Nanobody design review: L-rhamnose mutarotase from Actinomycetes

The nanobody covers a surface of L-rhamnose mutarotase made of helices, adjoining loops and a patch of strands bearing aromatic and polar side chains. The structures and the effect of every swap are computed predictions, not measurements.

Target sequence: MPDPRDDRSETLAWRTRLLPGMEQEYTRVHRRIPEPVADALRAAGVVRWRIWRDGITLFHAIETTDGMAEMGRRMALRGAVDPEWDELIATMVDAAEGSYGSLPLVWGMDARRQFDGGSTAGSD

Starting nanobody, numbered sequentially along the chain: EVQLVESGGGLVQPGRSLTLSCAASGFTVSSFRMGWYRQAPGKQRELVAAIFGGKINYADSVKGRFTISRDNAKNSIYLQMNSLRPEDTALYYCAALHAQILIEYWGQGTQVTVSS

Predicted complex (target, then binder):
Amino acid sequence: MPDPRDDRSETLAWRTRLLPGMEQEYTRVHRRIPEPVADALRAAGVVRWRIWRDGITLFHAIETTDGMAEMGRRMALRGAVDPEWDELIATMVDAAEGSYGSLPLVWGMDARRQFDGGSTAGSD
Amino acid sequence: EVQLVESGGGLVQPGRSLTLSCAASGFTVSSFRMGWYRQAPGKQRELVAAIFGGKINYADSVKGRFTISRDNAKNSIYLQMNSLRPEDTALYYCAALHAQILIEYWGQGTQVTVSS
Repeated sequence: MPDPRDDRSETLAWRTRLLPGMEQEYTRVHRRIPEPVADALRAAGVVRWRIWRDGITLFHAIETTDGMAEMGRRMALRGAVDPEWDELIATMVDAAEGSYGSLPLVWGMDARRQFDGGSTAGSD
Repeated sequence: EVQLVESGGGLVQPGRSLTLSCAASGFTVSSFRMGWYRQAPGKQRELVAAIFGGKINYADSVKGRFTISRDNAKNSIYLQMNSLRPEDTALYYCAALHAQILIEYWGQGTQVTVSS
């Protein structure tokens, strides 16, 4: 298996947490994010990004062409695309240690097979 | 490549001061929530101070003694630590968090030891 295309993309699960009371405002502003931000994410390799909310806990499923680390590096090199948007999001998301992180895959299946969580791309 | 490089740690006597520095490369510090964290042996890593935009947060245990600052021209953050106490002994890490893209970067840490 010489390349990472076994599941056609590198998908990661992430958990983040909102500051208490930010649930509705976070949902409202994410009805549509600024187009330059969305464009930058696509250029950095984001194929699909979905967010679910349970109270103040957010669950992210992020599919990238080259992994989260490479996507993050490309975004960091690009710099701030929309500083006001970045500040807005920062007022809502809890940055305390332990409030965010990747989630280990336990199990999956598709139409052809099952697989366990033993196959992991580089993290962080 | 993205890097965070801490410096300025060392052994100091109680009541003295130290300044920690964190130089960032590969990203712009003003675009990230920058922070100092510390971990003492046997304890969980804890936030010491954070800065983003015009907002600064401190842990209660360091308020009035520690000051975080950011120098955008040098792409660096600093932690001025005054009136050091033995309980400040820890490995101090520089960290950057980008809330939108869910990435974090950590330095390797610099040791601060406060002892007679």

At the start, the binder's CDR3 loop makes most of the contact, with L102 reaching the target's strands. Binder F52, in CDR2, leans on a helix, while R33, in CDR1, meets a loop at target A95. Each mutant is built on and compared with the incumbent, the best design so far.

1. G26M+F52H changes binder G26, which only grazes target A76 and L77, and F52, which rests on target D86, E87 and A90. Predicted binding is essentially unchanged, and neither swap is kept. The methionine reaches target L77 and the histidine retains the phenylalanine's partners, but binder Y105 loses its hydrogen bond to the target's G72 backbone. Small gains and losses may cancel.

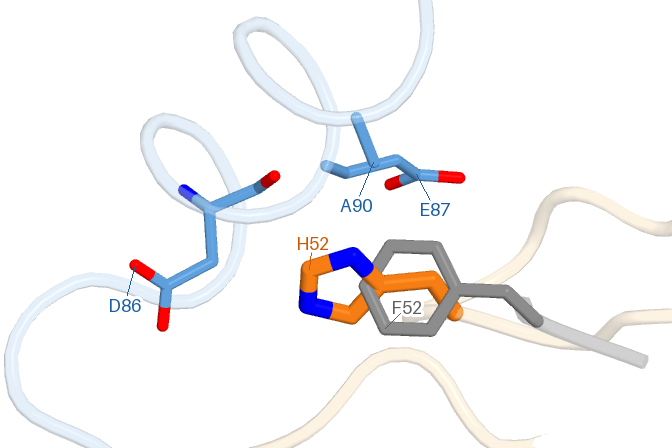
F52H beside target D86, E87 and A90, with the old side chain gray, the new one orange and target residues blue. The close-ups each come from a single predicted structure, whose polar contacts are dashed; the text follows the consensus of the predictions, so the two can differ.

2. F52Y adds a hydroxyl to the binder ring lying against target D86, E87 and A90. The mutant is expected to bind about as well as the starting design, which remains the incumbent. The tyrosine holds no steady contact with the target, suggesting that the ring's packing contributes little in this pose.

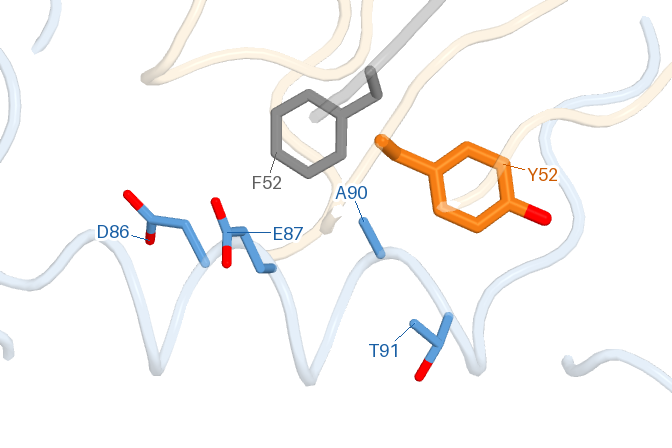
F52Y with target D86, E87, A90 and T91.

3. E104L replaces a CDR3 glutamate that hydrogen-bonds to target Y100. The swap makes no clear difference to predicted binding and is dropped. Leucine lies against the same tyrosine, while binder F52 slips off target E87. Nonpolar contact with the ring appears to be a fair trade for the hydrogen bond.

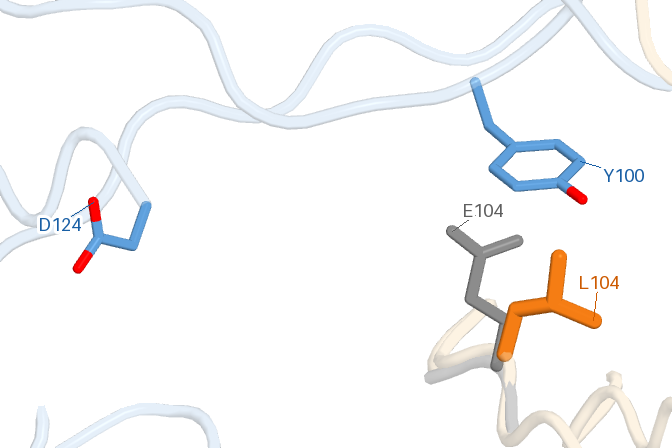
E104L with target Y100 and D124.

4. G26Y+L102H alters the binder glycine near target A76 and L77, along with the leucine set against target W14, T16, W49 and H60. Expected binding stays level, so the incumbent stands. The new tyrosine touches target L77, and the histidine keeps the leucine's neighbors. The strand patch apparently tolerates a more polar side chain.

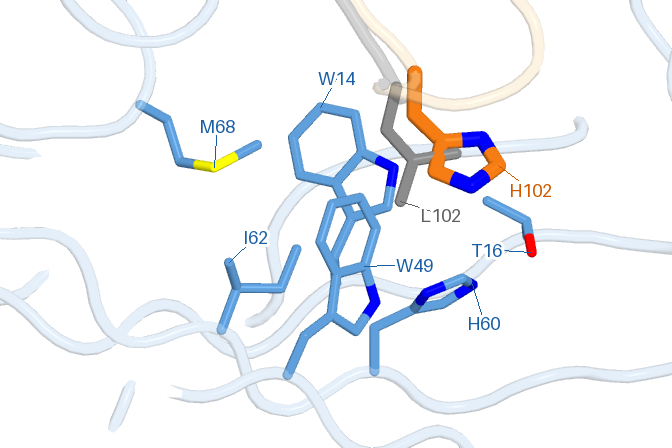
L102H among target W14, T16, W49 and H60.

5. Q100N shortens a CDR3 side chain that hydrogen-bonds to target W85. It is predicted neither to strengthen nor to weaken binding, and is not carried forward. Asparagine bonds to target D86 instead and sits against I89, probably exchanging one polar contact for another of similar worth.

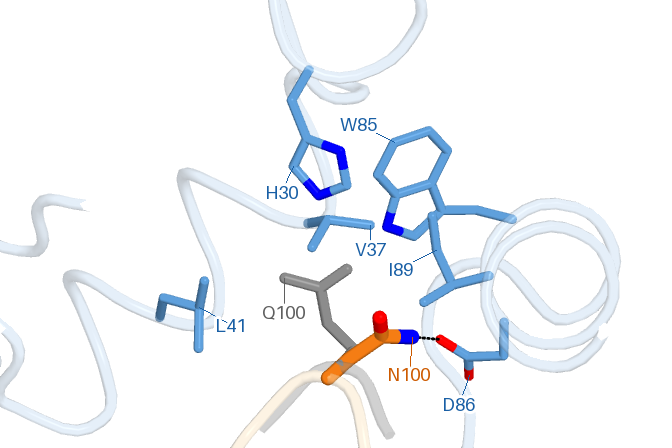
Q100N with target V37, W85, D86 and I89.

6. G26L gives a side chain to the CDR1 glycine that skims target A76 and L77. Predicted binding holds steady, and the starting design remains. Leucine meets target L77, as methionine and tyrosine do at this position. None of these mutants gains, which suggests that this contact is too peripheral to matter much.

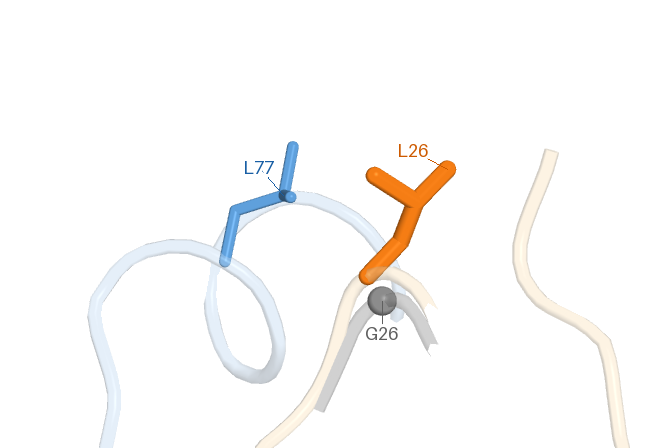
G26L next to target L77.

7. A99L enlarges a CDR3 alanine that scarcely reaches target I89, A90 and V93. This mutant is expected to be a stronger binder and becomes the incumbent. The pose shifts, and leucine settles against target V93, A95 and Y100. Binder R33 gains a salt bridge to target E97 and hydrogen bonds to Y100 and the A95 backbone. Meanwhile, binder F52 leaves target D86 and E87, and binder E104 loses its bond to target Y100. Better coverage of a nonpolar patch is a likely reason for the gain, perhaps helped by the arginine's new partners.

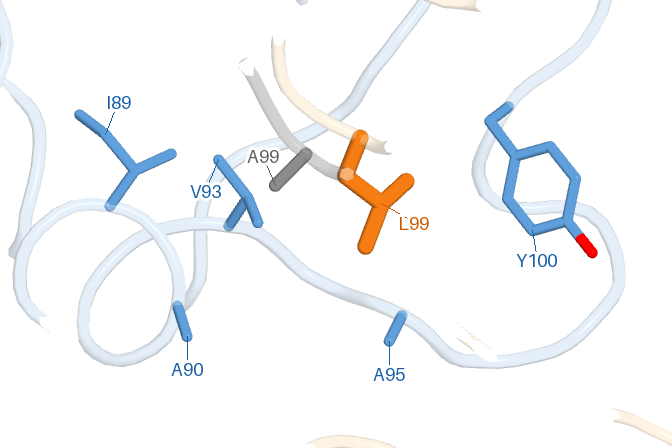
A99L with target I89, A90, V93, A95 and Y100.

8. E104M replaces the binder glutamate, which now has no steady partner. The swap is predicted to strengthen binding and is kept alongside A99L. Methionine lies on target Y100, and the pose moves again: binder F27 and F32 reach target A76, binder Y37 bonds to the target's A95 backbone, and binder R33 gives up its recently gained polar contacts. A flexible nonpolar chain probably suits the tyrosine ring better than an unpaired charge. The neutral E104L replaces a glutamate that still has its hydrogen bond, so the two results do not rank methionine against leucine.

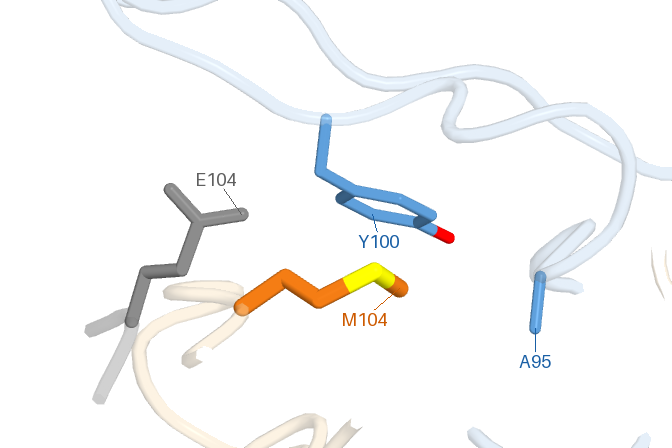
E104M beside target A95 and Y100.

9. L97W puts a large ring in place of the CDR3 leucine touching target Y100. A weaker binder is expected, and leucine stays. In a shifted pose, tryptophan contacts target M75 and A76. Binder F27 parts from target A76, binder F52 leaves target A90, and binder Y37 loses its backbone partner. The indole may be too bulky to fit without unseating its neighbors.

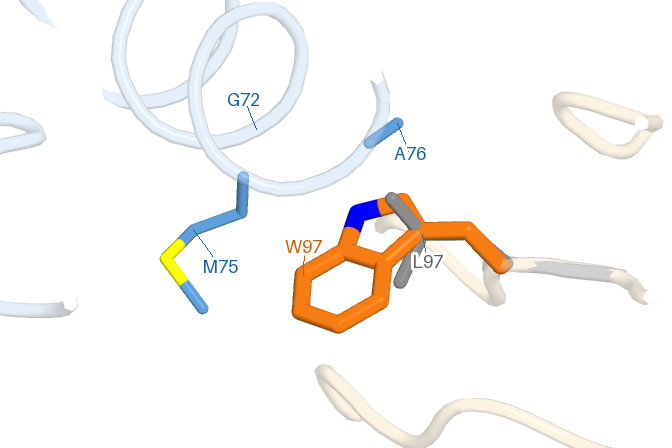
L97W with target G72, M75 and A76, the old binder laid onto the new pose.

10. L99F+Q100Y makes adjacent CDR3 residues aromatic. In the incumbent's present pose, binder L99 rests on target D86, I89 and A90, while binder Q100 touches target V37 and M75 and hydrogen-bonds to D86. The pair is predicted to weaken binding greatly and is discarded. The mutant cannot be placed reliably on the target, so its contacts are unknown. Crowding is plausible, but neither swap can be blamed alone.

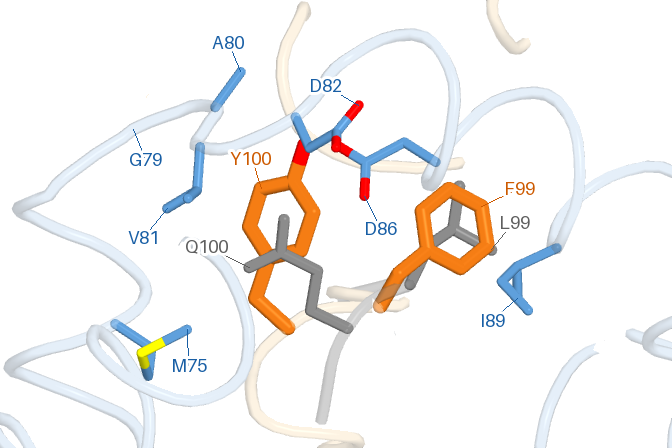
L99F+Q100Y laid onto the earlier design's pose, near target M75, D86 and I89.

11. Y105Q replaces a CDR3 tyrosine that now only brushes target G72 and R73. The mutant is expected to be a weaker binder, leaving the incumbent in place. Glutamine is just as loosely engaged, so local contacts do not explain the result. The effect may be indirect: although other contacts appear, binder Y37 loses its hydrogen bond, and binder L99 and Q100 lose contact with target D86 and M75, respectively.

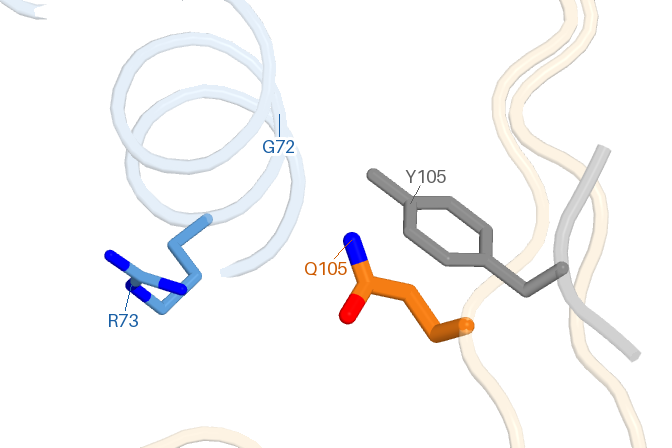
Y105Q near target G72 and R73.

12. Q100T+L102E changes the binder glutamine that meets target V37, M75 and D86, and the leucine now lying against target T16, V93 and Y100, its backbone bonded to W14. Together the swaps are predicted to strengthen binding, and both join the incumbent. Threonine preserves the contact with target M75 and the hydrogen bond to D86. Glutamate keeps the backbone bond and adds hydrogen bonds to target T16 and Y26. Satisfying these hydroxyls may repay the cost of tucking a carboxylate into the interface, though neither swap is tested alone.

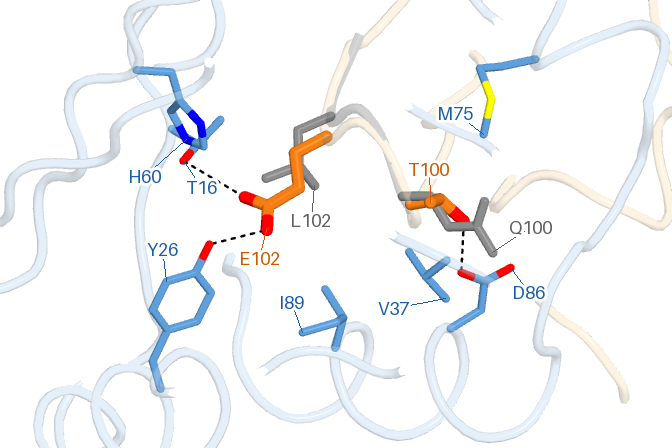
Q100T+L102E with target T16, Y26, H60, M75 and D86.

13. S31N+F52N alters binder S31, at the fringe of target G79 and A80, and F52, which is back against target D86, E87 and A90. Predicted binding weakens, and the pair is set aside. Binder N31 reaches target G79 and binder K55 forms a salt bridge with target E87, but N52 hardly meets the helix. The ring's packing may matter more in this pose than at the start, although S31N could share responsibility.

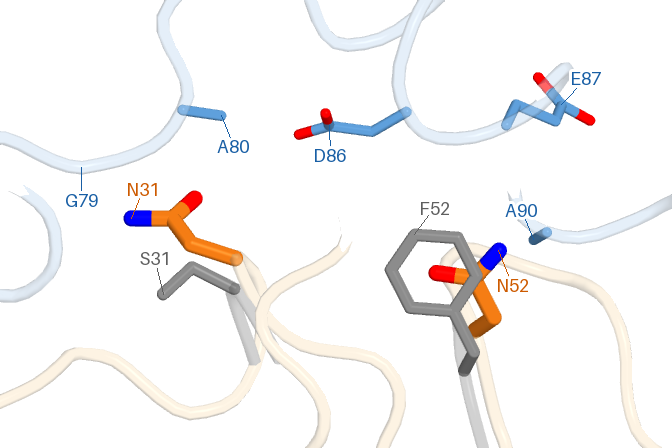
S31N+F52N with target G79, A80, D86, E87 and A90.

14. R33F+Y105W replaces the binder arginine that touches target A90 and bonds to its backbone, and the tyrosine that skirts target G72. The result is a tie in expected binding, so neither is adopted. Phenylalanine contacts target A95, tryptophan rests on G72, and binder H98 gains a hydrogen bond to the target's M75 backbone. These additions may offset the arginine's lost bond.

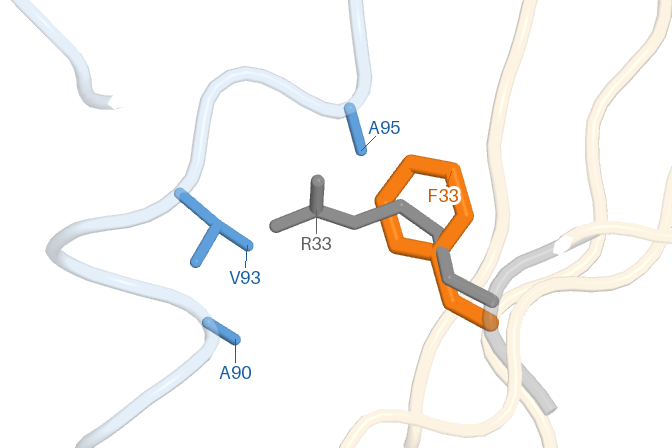
R33F beside target A90, V93 and A95.

15. G53S+L97M changes a CDR2 glycine with no lasting target contact and the CDR3 leucine on target Y100. The mutant is expected to be a stronger binder and takes over as incumbent. Serine hydrogen-bonds to target E87, while methionine spans V93 and Y100. Binder R33 gains a bond to the target's V93 backbone, and framework residues Y37 and L47 meet target G98 and A95, respectively. Methionine may adapt to a space that rigid tryptophan cannot, but the serine could equally account for the gain.

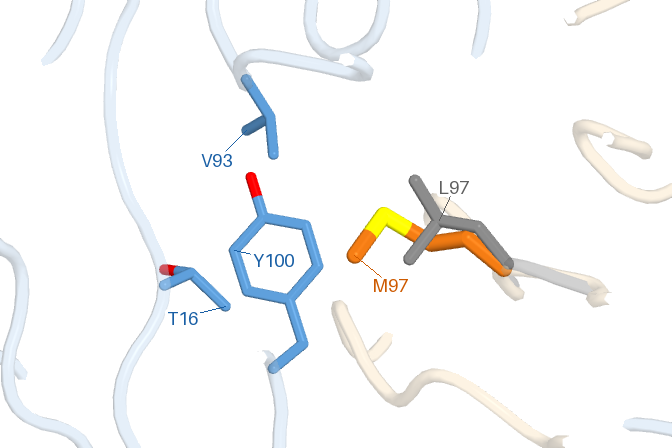
L97M with target T16, V93 and Y100.

16. F52W enlarges the binder ring on target D86, E87 and A90. The swap is predicted to weaken binding, and phenylalanine is retained. Tryptophan still covers target D86 and A90 and hydrogen-bonds to E87, yet binder E102 loses a hydrogen bond to target H60. Extra bulk at the helix may disturb how CDR3 sits on the strands.

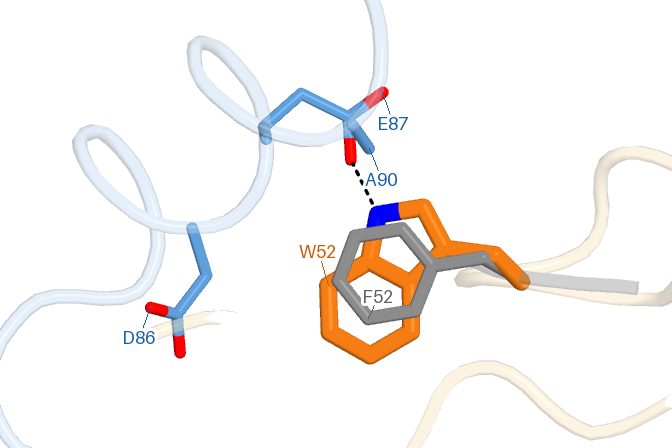
F52W against target D86, E87 and A90.

The best design overall is mutant 15, carrying G53S+L97M+A99L+Q100T+L102E+E104M. It is expected to be a far stronger binder than the starting nanobody, and its interface is predicted with confidence.

Final sequence: EVQLVESGGGLVQPGRSLTLSCAASGFTVSSFRMGWYRQAPGKQRELVAAIFSGKINYADSVKGRFTISRDNAKNSIYLQMNSLRPEDTALYYCAAMHLTIEIMYWGQGTQVTVSS

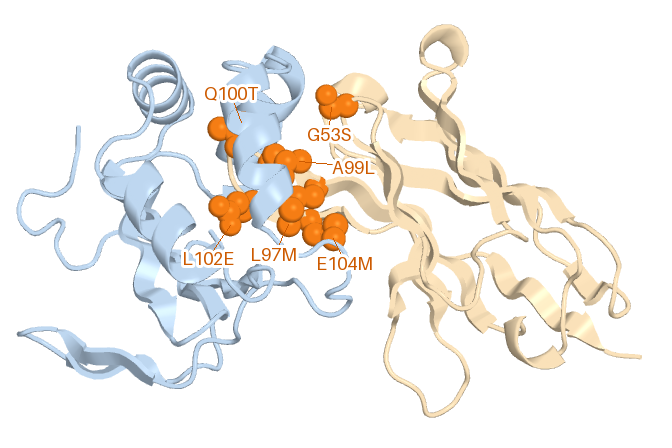
The final complex, with the target pale blue, the binder pale orange and side chains that differ from the start as orange spheres.

The predictions favor an interface carried by CDR3, with medium-sized nonpolar side chains at binder positions 97, 99 and 104. Leucine at 99 covers target I89 and A90, and methionine at 104 covers target Y100; each is supported by a swap made alone. Methionine at 97 adjoins target V93 and Y100, though its evidence is shared with G53S. Binder I101 and I103, never varied, extend the nonpolar contact to target W14, W49, M68, M71 and M75.

Polar side chains are favored where the target offers partners: threonine at binder position 100 for target D86, glutamate at 102 for target T16, Y26 and H60, and serine at 53 for target E87, all on the evidence of paired swaps. Around this core, the predictions support keeping phenylalanine at binder position 52 and an aromatic residue at 105. They argue against tryptophan at 52 or 97, aromatic rings at 99 and 100 together, glutamine at 105, and asparagines at 31 and 52 together. Enlarging binder position 26 adds contact with no predicted benefit.